# Nanobody substitutions against an ArsR family regulator

The target is an ArsR family transcriptional regulator from Coprothermobacter.

Target sequence: MSDYSNEQLLKDEMLVCNLADFFDIFGDTSRIKILLALHDKSLPVSSIAELTGLSASAVSHHLSLLRGRRVVKVERKGKYRVYELDDDHVSSVLKMAISHIQEVK

Starting nanobody, numbered sequentially along the chain: EVQLVESGGGLVQTGDSLRLSCAASGSSLEDVMAAWFRQAPGKQRELVARVMSTGRLAYADFAKVRFTISRDTAKQTVYLQMSSLRPEDTAVYYCAVNVDLTDYWGQGTQVTVSS

A model of the two together, with the target as the first chain:
Amino acid sequence: MSDYSNEQLLKDEMLVCNLADFFDIFGDTSRIKILLALHDKSLPVSSIAELTGLSASAVSHHLSLLRGRRVVKVERKGKYRVYELDDDHVSSVLKMAISHIQEVK
Amino acid sequence: EVQLVESGGGLVQTGDSLRLSCAASGSSLEDVMAAWFRQAPGKQRELVARVMSTGRLAYADFAKVRFTISRDTAKQTVYLQMSSLRPEDTAVYYCAVNVDLTDYWGQGTQVTVSS
Repeated sequence: MSDYSNEQLLKDEMLVCNLADFFDIFGDTSRIKILLALHDKSLPVSSIAELTGLSASAVSHHLSLLRGRRVVKVERKGKYRVYELDDDHVSSVLKMAISHIQEVK
Repeated sequence: EVQLVESGGGLVQTGDSLRLSCAASGSSLEDVMAAWFRQAPGKQRELVARVMSTGRLAYADFAKVRFTISRDTAKQTVYLQMSSLRPEDTAVYYCAVNVDLTDYWGQGTQVTVSS
């Protein structure tokens, strides 16, 4: 997002759809657990499954969806594939949401 | 390269039904956000319906009752079933997808609803 005004952003119907799709990825408790497990960590499927209490197959399915939307990325470390949050923007979205929900007044 | 081809448009009468098809090639539509937009002459393009990456469906207010979006991954096709068509539904209907953070658009199919 570079020089667009808020009015121009509202007129960009496809951008609005893509943004809504991005946030919909976060609207599932299993996916949120996976993302929290990956906060500041790189982990294989087995470790994510252990931490989240999800089956390995469920974790693999969610990771495929998350990777396709570039919410997580995968790298090979030796013979293992490890997952992590795709970038600092994803981590920041999670942190800001948690802060908002936990806000004390 | 992802390519989208819309079909199923045409001239119909008020109250008729039509099914629009959007055939995709060059990428799987599984877990892909896909949407139908429309643009009437002299108006801005507007969202009609979408299927989210998660599979959840969403509709514009004007479409919620009369239109249904669906996705058939085996046929690599996204459908828009339109019923109870009205003259204000006259527009070019466009299919769009987002694959790997890149937007792809079809060329559009004309729907004309006569009174």

Every structure and effect described here comes from computational prediction, not measurement.

## CDR loops at target Arg69, Arg70 and Asp24

The first mutant changes valine 32 to serine in CDR1 and aspartate 100 to glycine in CDR3, and predicted affinity is higher. Val32 has no stable target contact, while Ser32 grazes Arg69. Gly100 gives up a salt bridge with target Arg70 and only brushes Gly68, Arg69 and Arg70. The backbone of binder Asp31 gains a hydrogen bond to Arg69, so the smaller residues may help the loops settle. Both enter the working design.

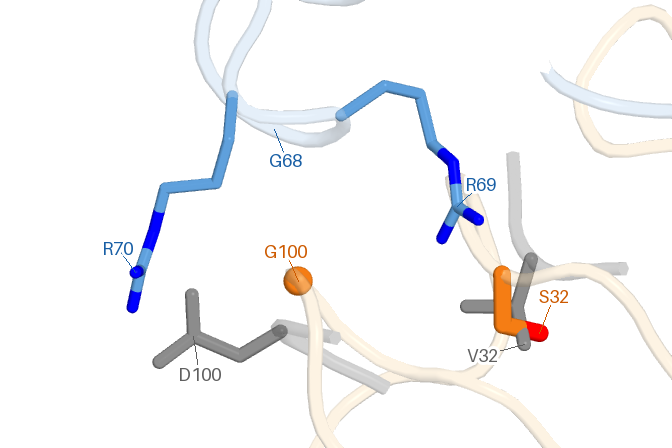
Valine 32 to serine and aspartate 100 to glycine, with old side chains in gray, new in orange, and target Gly68, Arg69 and Arg70 in blue. These views use one predicted model apiece and draw its polar contacts as dashes; the text counts only contacts that most of the models share.

Changing aspartate 31 to asparagine in CDR1 and arginine 56 to glycine in CDR2 makes predicted binding stronger. Asn31 keeps the contacts with target Leu65 and Arg69 and adds a hydrogen bond to the backbone of Ser64, plausibly because an amide can donate where a carboxylate cannot. The gain comes even though Gly56 loses the salt bridge with target Asp24. Both substitutions are carried forward.

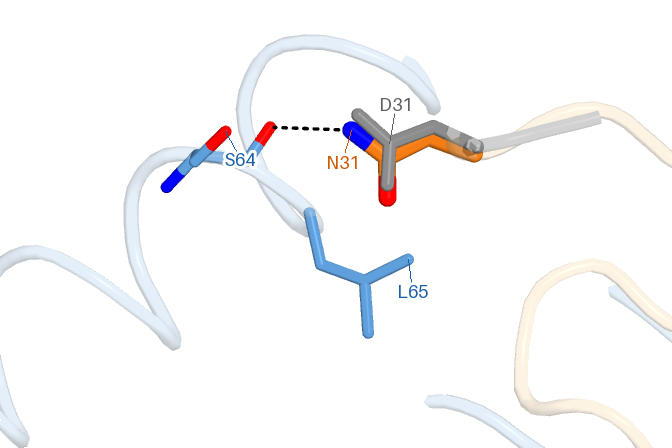
Aspartate 31 to asparagine, beside target Ser64 and Leu65.

With asparagine 98 to tyrosine in CDR3, predicted affinity is much lower. Asn98 rests against target Asn18 and hydrogen bonds to Arg69 through both backbone and side chain. Tyrosine touches both residues but makes neither bond, and binder Asn31 loses its bonds to Ser64 and Arg69. The ring seems too bulky for this polar junction, and Asn98 stays.

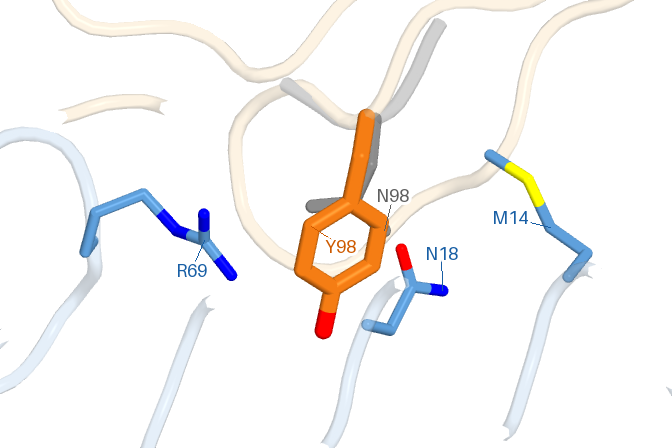
Asparagine 98 to tyrosine, with target Met14, Asn18 and Arg69.

Methionine 52 to serine in CDR2 leaves predicted binding about the same. Methionine lies across target Ala20, Asp21 and Asp24, whereas serine hardly reaches the two aspartates. Binder Thr54 loses its hydrogen bond to Asp24, but binder Arg50 gains a salt bridge there, which may compensate. The working design keeps Met52.

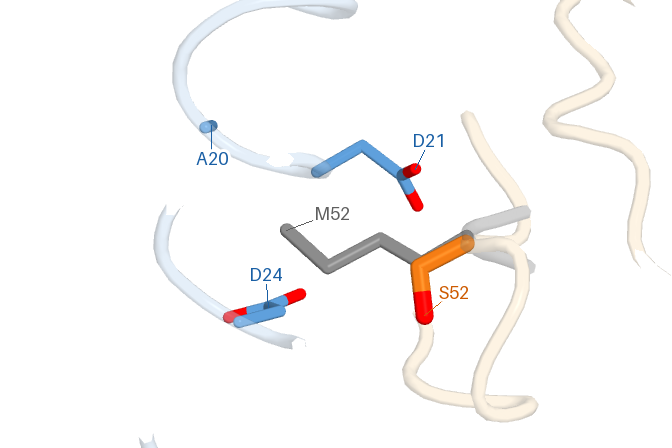
Methionine 52 to serine, facing target Ala20, Asp21 and Asp24.

The CDR3 pair of asparagine 98 to serine and leucine 101 to glycine is predicted to be harmful. Ser98 hydrogen bonds to target Asn18 and keeps the backbone bond to Arg69, but lacks the side-chain one. Gly101 removes most of the packing against target Arg70, and binder Asn31 again loses its hydrogen bonds. Either substitution could be responsible, and neither is kept.

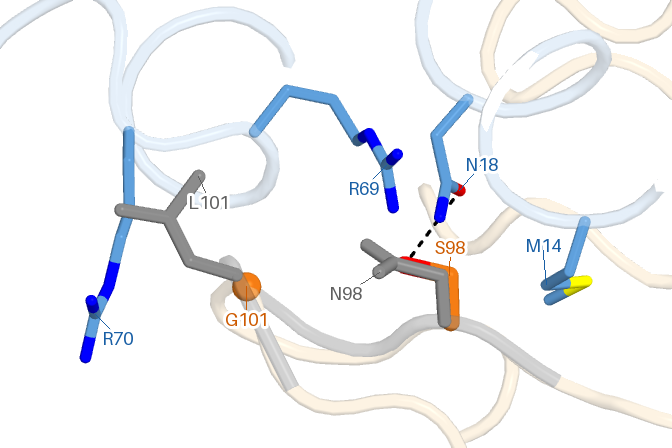
Asparagine 98 to serine and leucine 101 to glycine, with target Met14, Asn18, Arg69 and Arg70.

Serine 53 to threonine in CDR2 is predicted to be harmless, without a clear benefit. Both residues hydrogen bond to target Asp21 through backbone and hydroxyl. Threonine adds a bond to Arg69 and packing against Ile25 and Leu65, so the contacts do not explain the lack of gain. Ser53 remains.

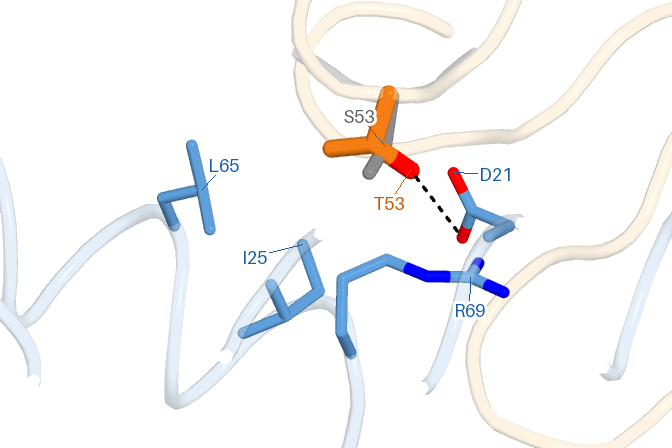
Serine 53 to threonine, among target Asp21, Ile25, Leu65 and Arg69.

## The helix faces around target Met14 and Leu65

When arginine 50 to lysine in CDR2 is combined with aspartate 103 to glutamate in CDR3, predicted binding is far weaker. Lys50 meets target Cys17 as arginine does. Glu103 still lies against target Met14 but loses the hydrogen bond to Asn18, and framework Leu47 loses its hold on target Glu13. Both charges are conserved, which suggests that side-chain length or shape matters at one or both sites. The mutant is set aside.

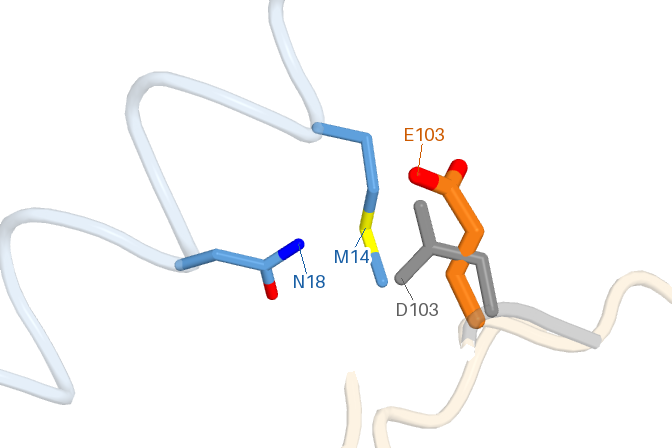
Aspartate 103 to glutamate, next to target Met14 and Asn18.

Asparagine 31 to aspartate with serine 32 to valine restores the starting CDR1, and predicted affinity is lower. Asp31 retains the packing against target Leu65 but not the hydrogen bonds to Ser64 and Arg69, while Val32 skims Arg69 much as serine does. The visible losses are at position 31, although its neighbour could contribute. Asn31 and Ser32 stay.

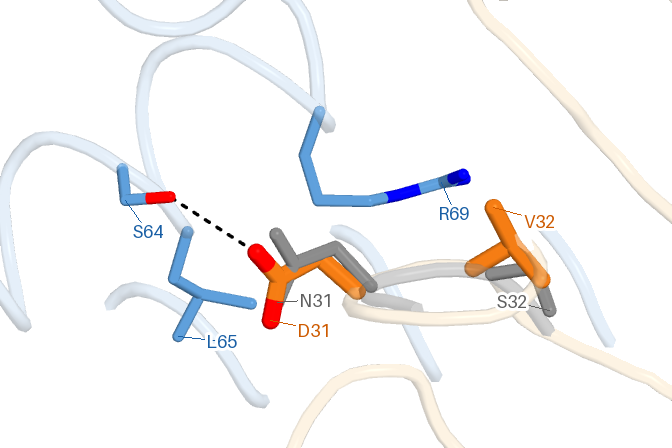
Asparagine 31 to aspartate and serine 32 to valine, near target Ser64, Leu65 and Arg69.

For methionine 33 to leucine in CDR1, predicted affinity is essentially unchanged. Either side chain sits against target Met14, Cys17 and Asp21, so this helix face appears to accept hydrophobic residues of similar size. The working design retains Met33.

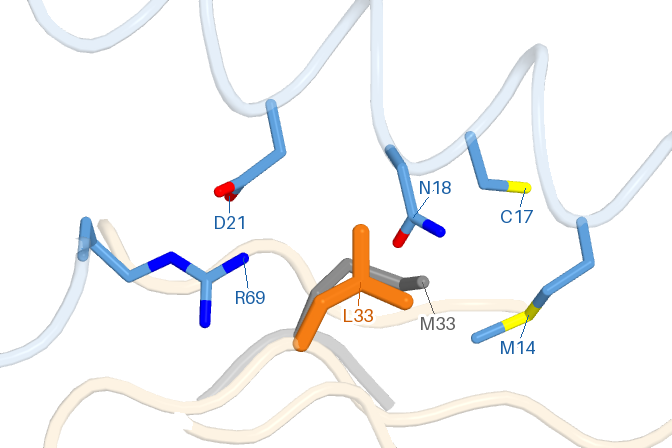
Methionine 33 to leucine, with target Met14, Cys17, Asn18, Asp21 and Arg69.

Serine 32 to valine together with methionine 52 to phenylalanine gives weaker predicted binding. Val32 still grazes target Arg69, and Phe52 covers Ala20, Asp21 and Asp24 as methionine does. Binder Asn31, however, loses its bonds to Ser64 and Arg69. Both mutants that restore Val32 lose these bonds, hinting that its branched side chain shifts CDR1, though the aromatic ring may also carry a cost. Neither is adopted.

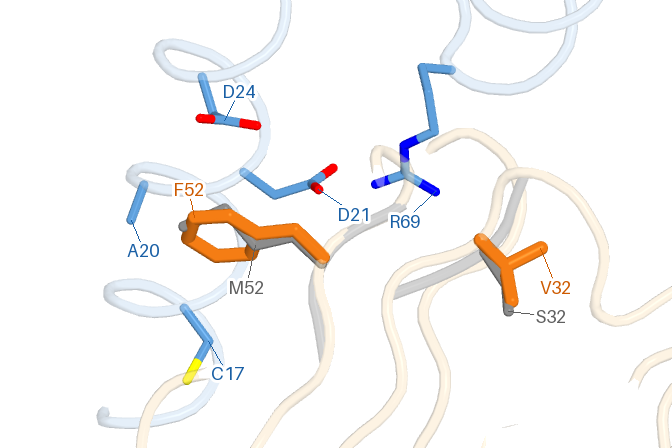
Serine 32 to valine and methionine 52 to phenylalanine, with target Ala20, Asp21, Asp24 and Arg69.

## CDR3 and its neighbours

The next mutant changes serine 53 to asparagine and glycine 100 to leucine, and its predicted affinity is lower. Asn53 keeps the backbone bond to target Asp21 but trades the side-chain bond for one to the backbone of Leu65. Leu100 presses against target Gly68 and Arg70, which glycine only brushes. The lost Asp21 bond or a less flexible CDR3 may outweigh that packing, and the pair is dropped.

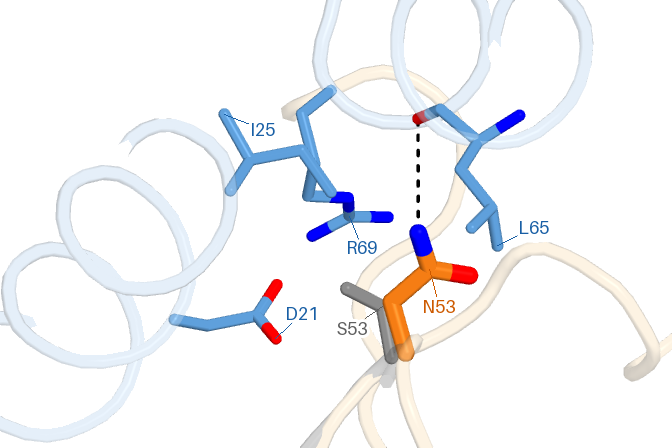
Serine 53 to asparagine, among target Asp21, Ile25, Leu65 and Arg69.

Glycine 100 to alanine plus aspartate 103 to glutamate is predicted to be very harmful. Ala100 rests on target Arg70, while Glu103 again keeps the Met14 contact and loses the Asn18 bond. Both Glu103 mutants fall sharply, suggesting that the extra methylene misplaces the carboxylate, although this substitution is never tested alone. Gly100 and Asp103 are retained.

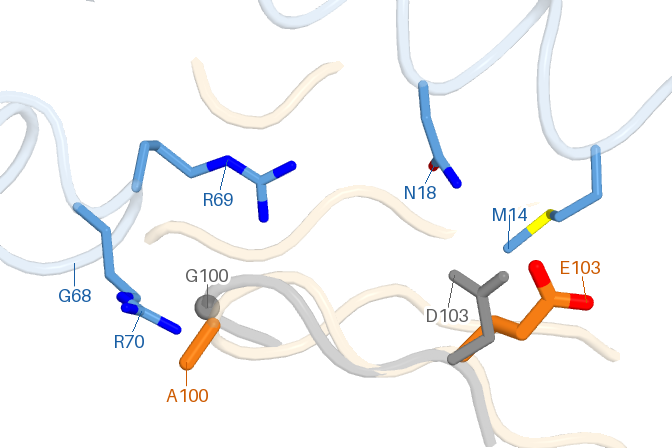
Glycine 100 to alanine and aspartate 103 to glutamate, with target Met14, Asn18, Gly68, Arg69 and Arg70.

Valine 97 to threonine in CDR3 weakens predicted binding. Both residues make only glancing contact with target Met14, so the direct contacts do not account for it. Elsewhere, binder Asn31 loses its bond to Arg69 and binder Leu47 its contacts with Glu13. A hydroxyl in place of a methyl may disturb how the loop sits on the nanobody. Val97 stays.

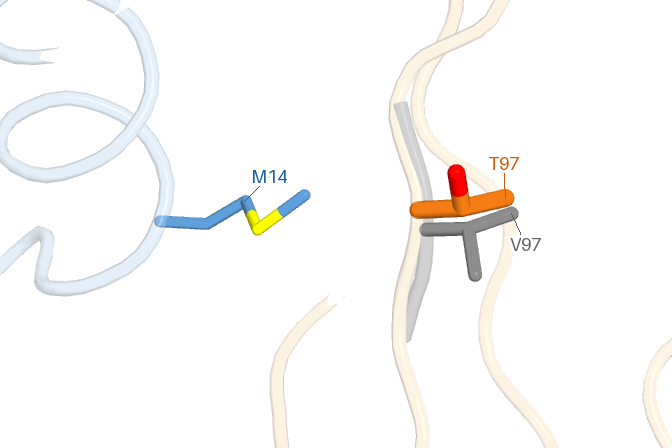
Valine 97 to threonine, near target Met14.

## CDR2 and CDR3 along target Asn18 to Asp24

With methionine 52 to leucine, predicted affinity is higher. Leucine covers the same target residues, Ala20, Asp21 and Asp24, so no new contact explains the gain. Its compact, less flexible side chain may fit this helix surface more closely. Leu52 joins the working design.

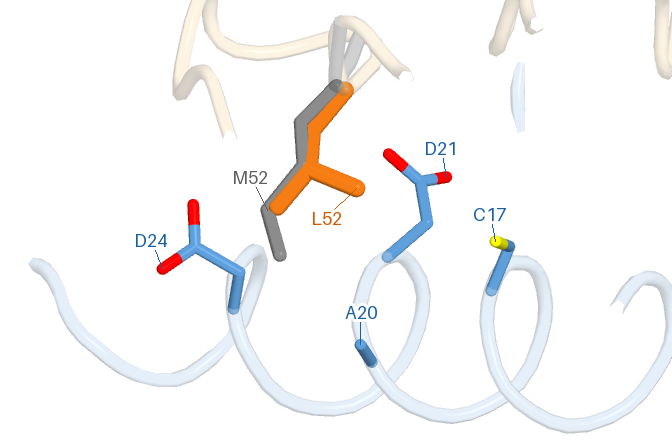
Methionine 52 to leucine, facing target Cys17, Ala20, Asp21 and Asp24.

Changing leucine 52 to asparagine and serine 53 to glutamine is predicted to be harmful. Asn52 touches target Asp21 but no longer Ala20 or Asp24. Gln53 loses the side-chain bond to Asp21 and instead bonds to Arg69 and the backbone of Leu65. Binder Asn31 loses its contacts with Ser64 and Leu65, perhaps displaced by the long glutamine. The working design is unchanged.

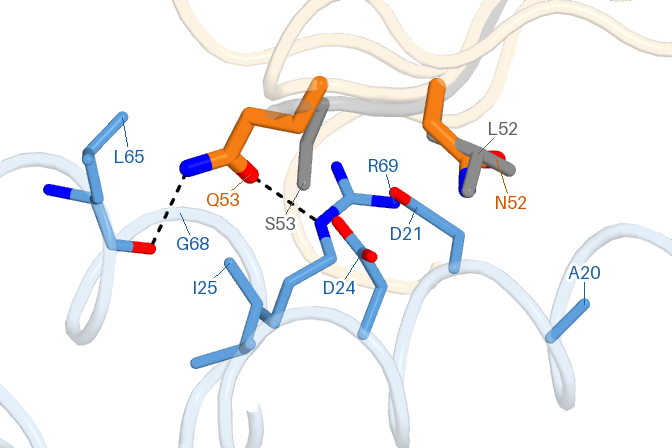
Leucine 52 to asparagine and serine 53 to glutamine, with target Ala20, Asp21, Asp24, Leu65 and Arg69.

Asparagine 98 to aspartate with aspartate 103 to tyrosine makes predicted binding much weaker. Asp98 adds a salt bridge with target Arg69 and a hydrogen bond to Asn18, and Tyr103 preserves the Met14 packing and Asn18 bond. Binder Leu52 slips off target Ala20, but the contacts do not explain so large a drop. Burying a new charge or accommodating the ring may be costly. Neither substitution is kept.

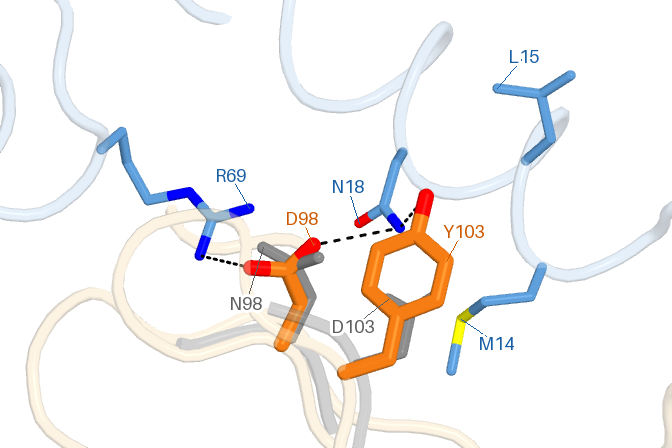
Asparagine 98 to aspartate and aspartate 103 to tyrosine, with target Met14, Leu15, Asn18 and Arg69.

## The whole interface

The best design overall carries Asn31, Ser32, Leu52, Gly56 and Gly100. Its predicted binding is far stronger than that of the starting nanobody, and its interface is modelled with confidence.

Final sequence: EVQLVESGGGLVQTGDSLRLSCAASGSSLENSMAAWFRQAPGKQRELVARVLSTGGLAYADFAKVRFTISRDTAKQTVYLQMSSLRPEDTAVYYCAVNVGLTDYWGQGTQVTVSS

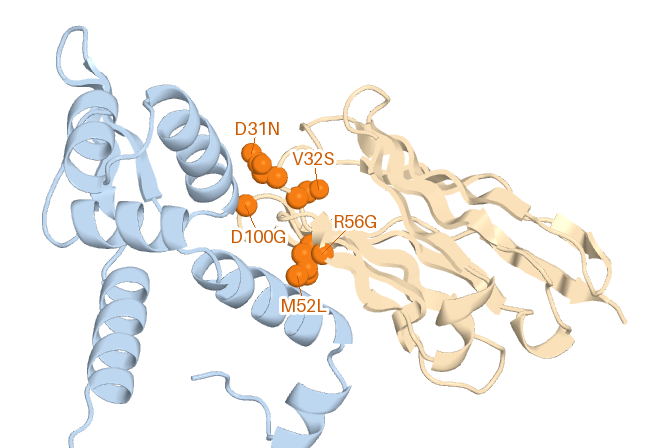
The final complex, with the target in pale blue, the binder in pale orange and side chains that differ from the start as orange spheres.

The predictions favor a largely hydrophobic surface against target Glu13, Met14 and Cys17, supplied by binder Met33, Phe37, Leu47, Ala96 and Trp105, with Arg50 alongside. Leucine serves about equally well at 33. Further along that helix, leucine is the best residue tried at 52, a small hydroxyl residue at 53 suits target Asp21, and binder Thr54 bonds to Asp24.

Around target Ser64, Arg69 and Asn18, they favor short polar side chains with well-placed hydrogen bonds: binder Asn31, Asn98 and Asp103. These go with a small Ser32, a flexible Gly100, a nonpolar Val97, and Leu101 against target Arg70. The starting salt bridges from binder positions 56 and 100 appear dispensable.

The predictions argue against tyrosine at 98 and threonine at 97 and, from paired substitutions only, against valine at 32, amides at 53 and larger residues at 100 or 103. Extra contacts alone are a poor guide, and many of the mutants with weaker predicted binding disturb the hydrogen bonds of Asn31, even from another loop.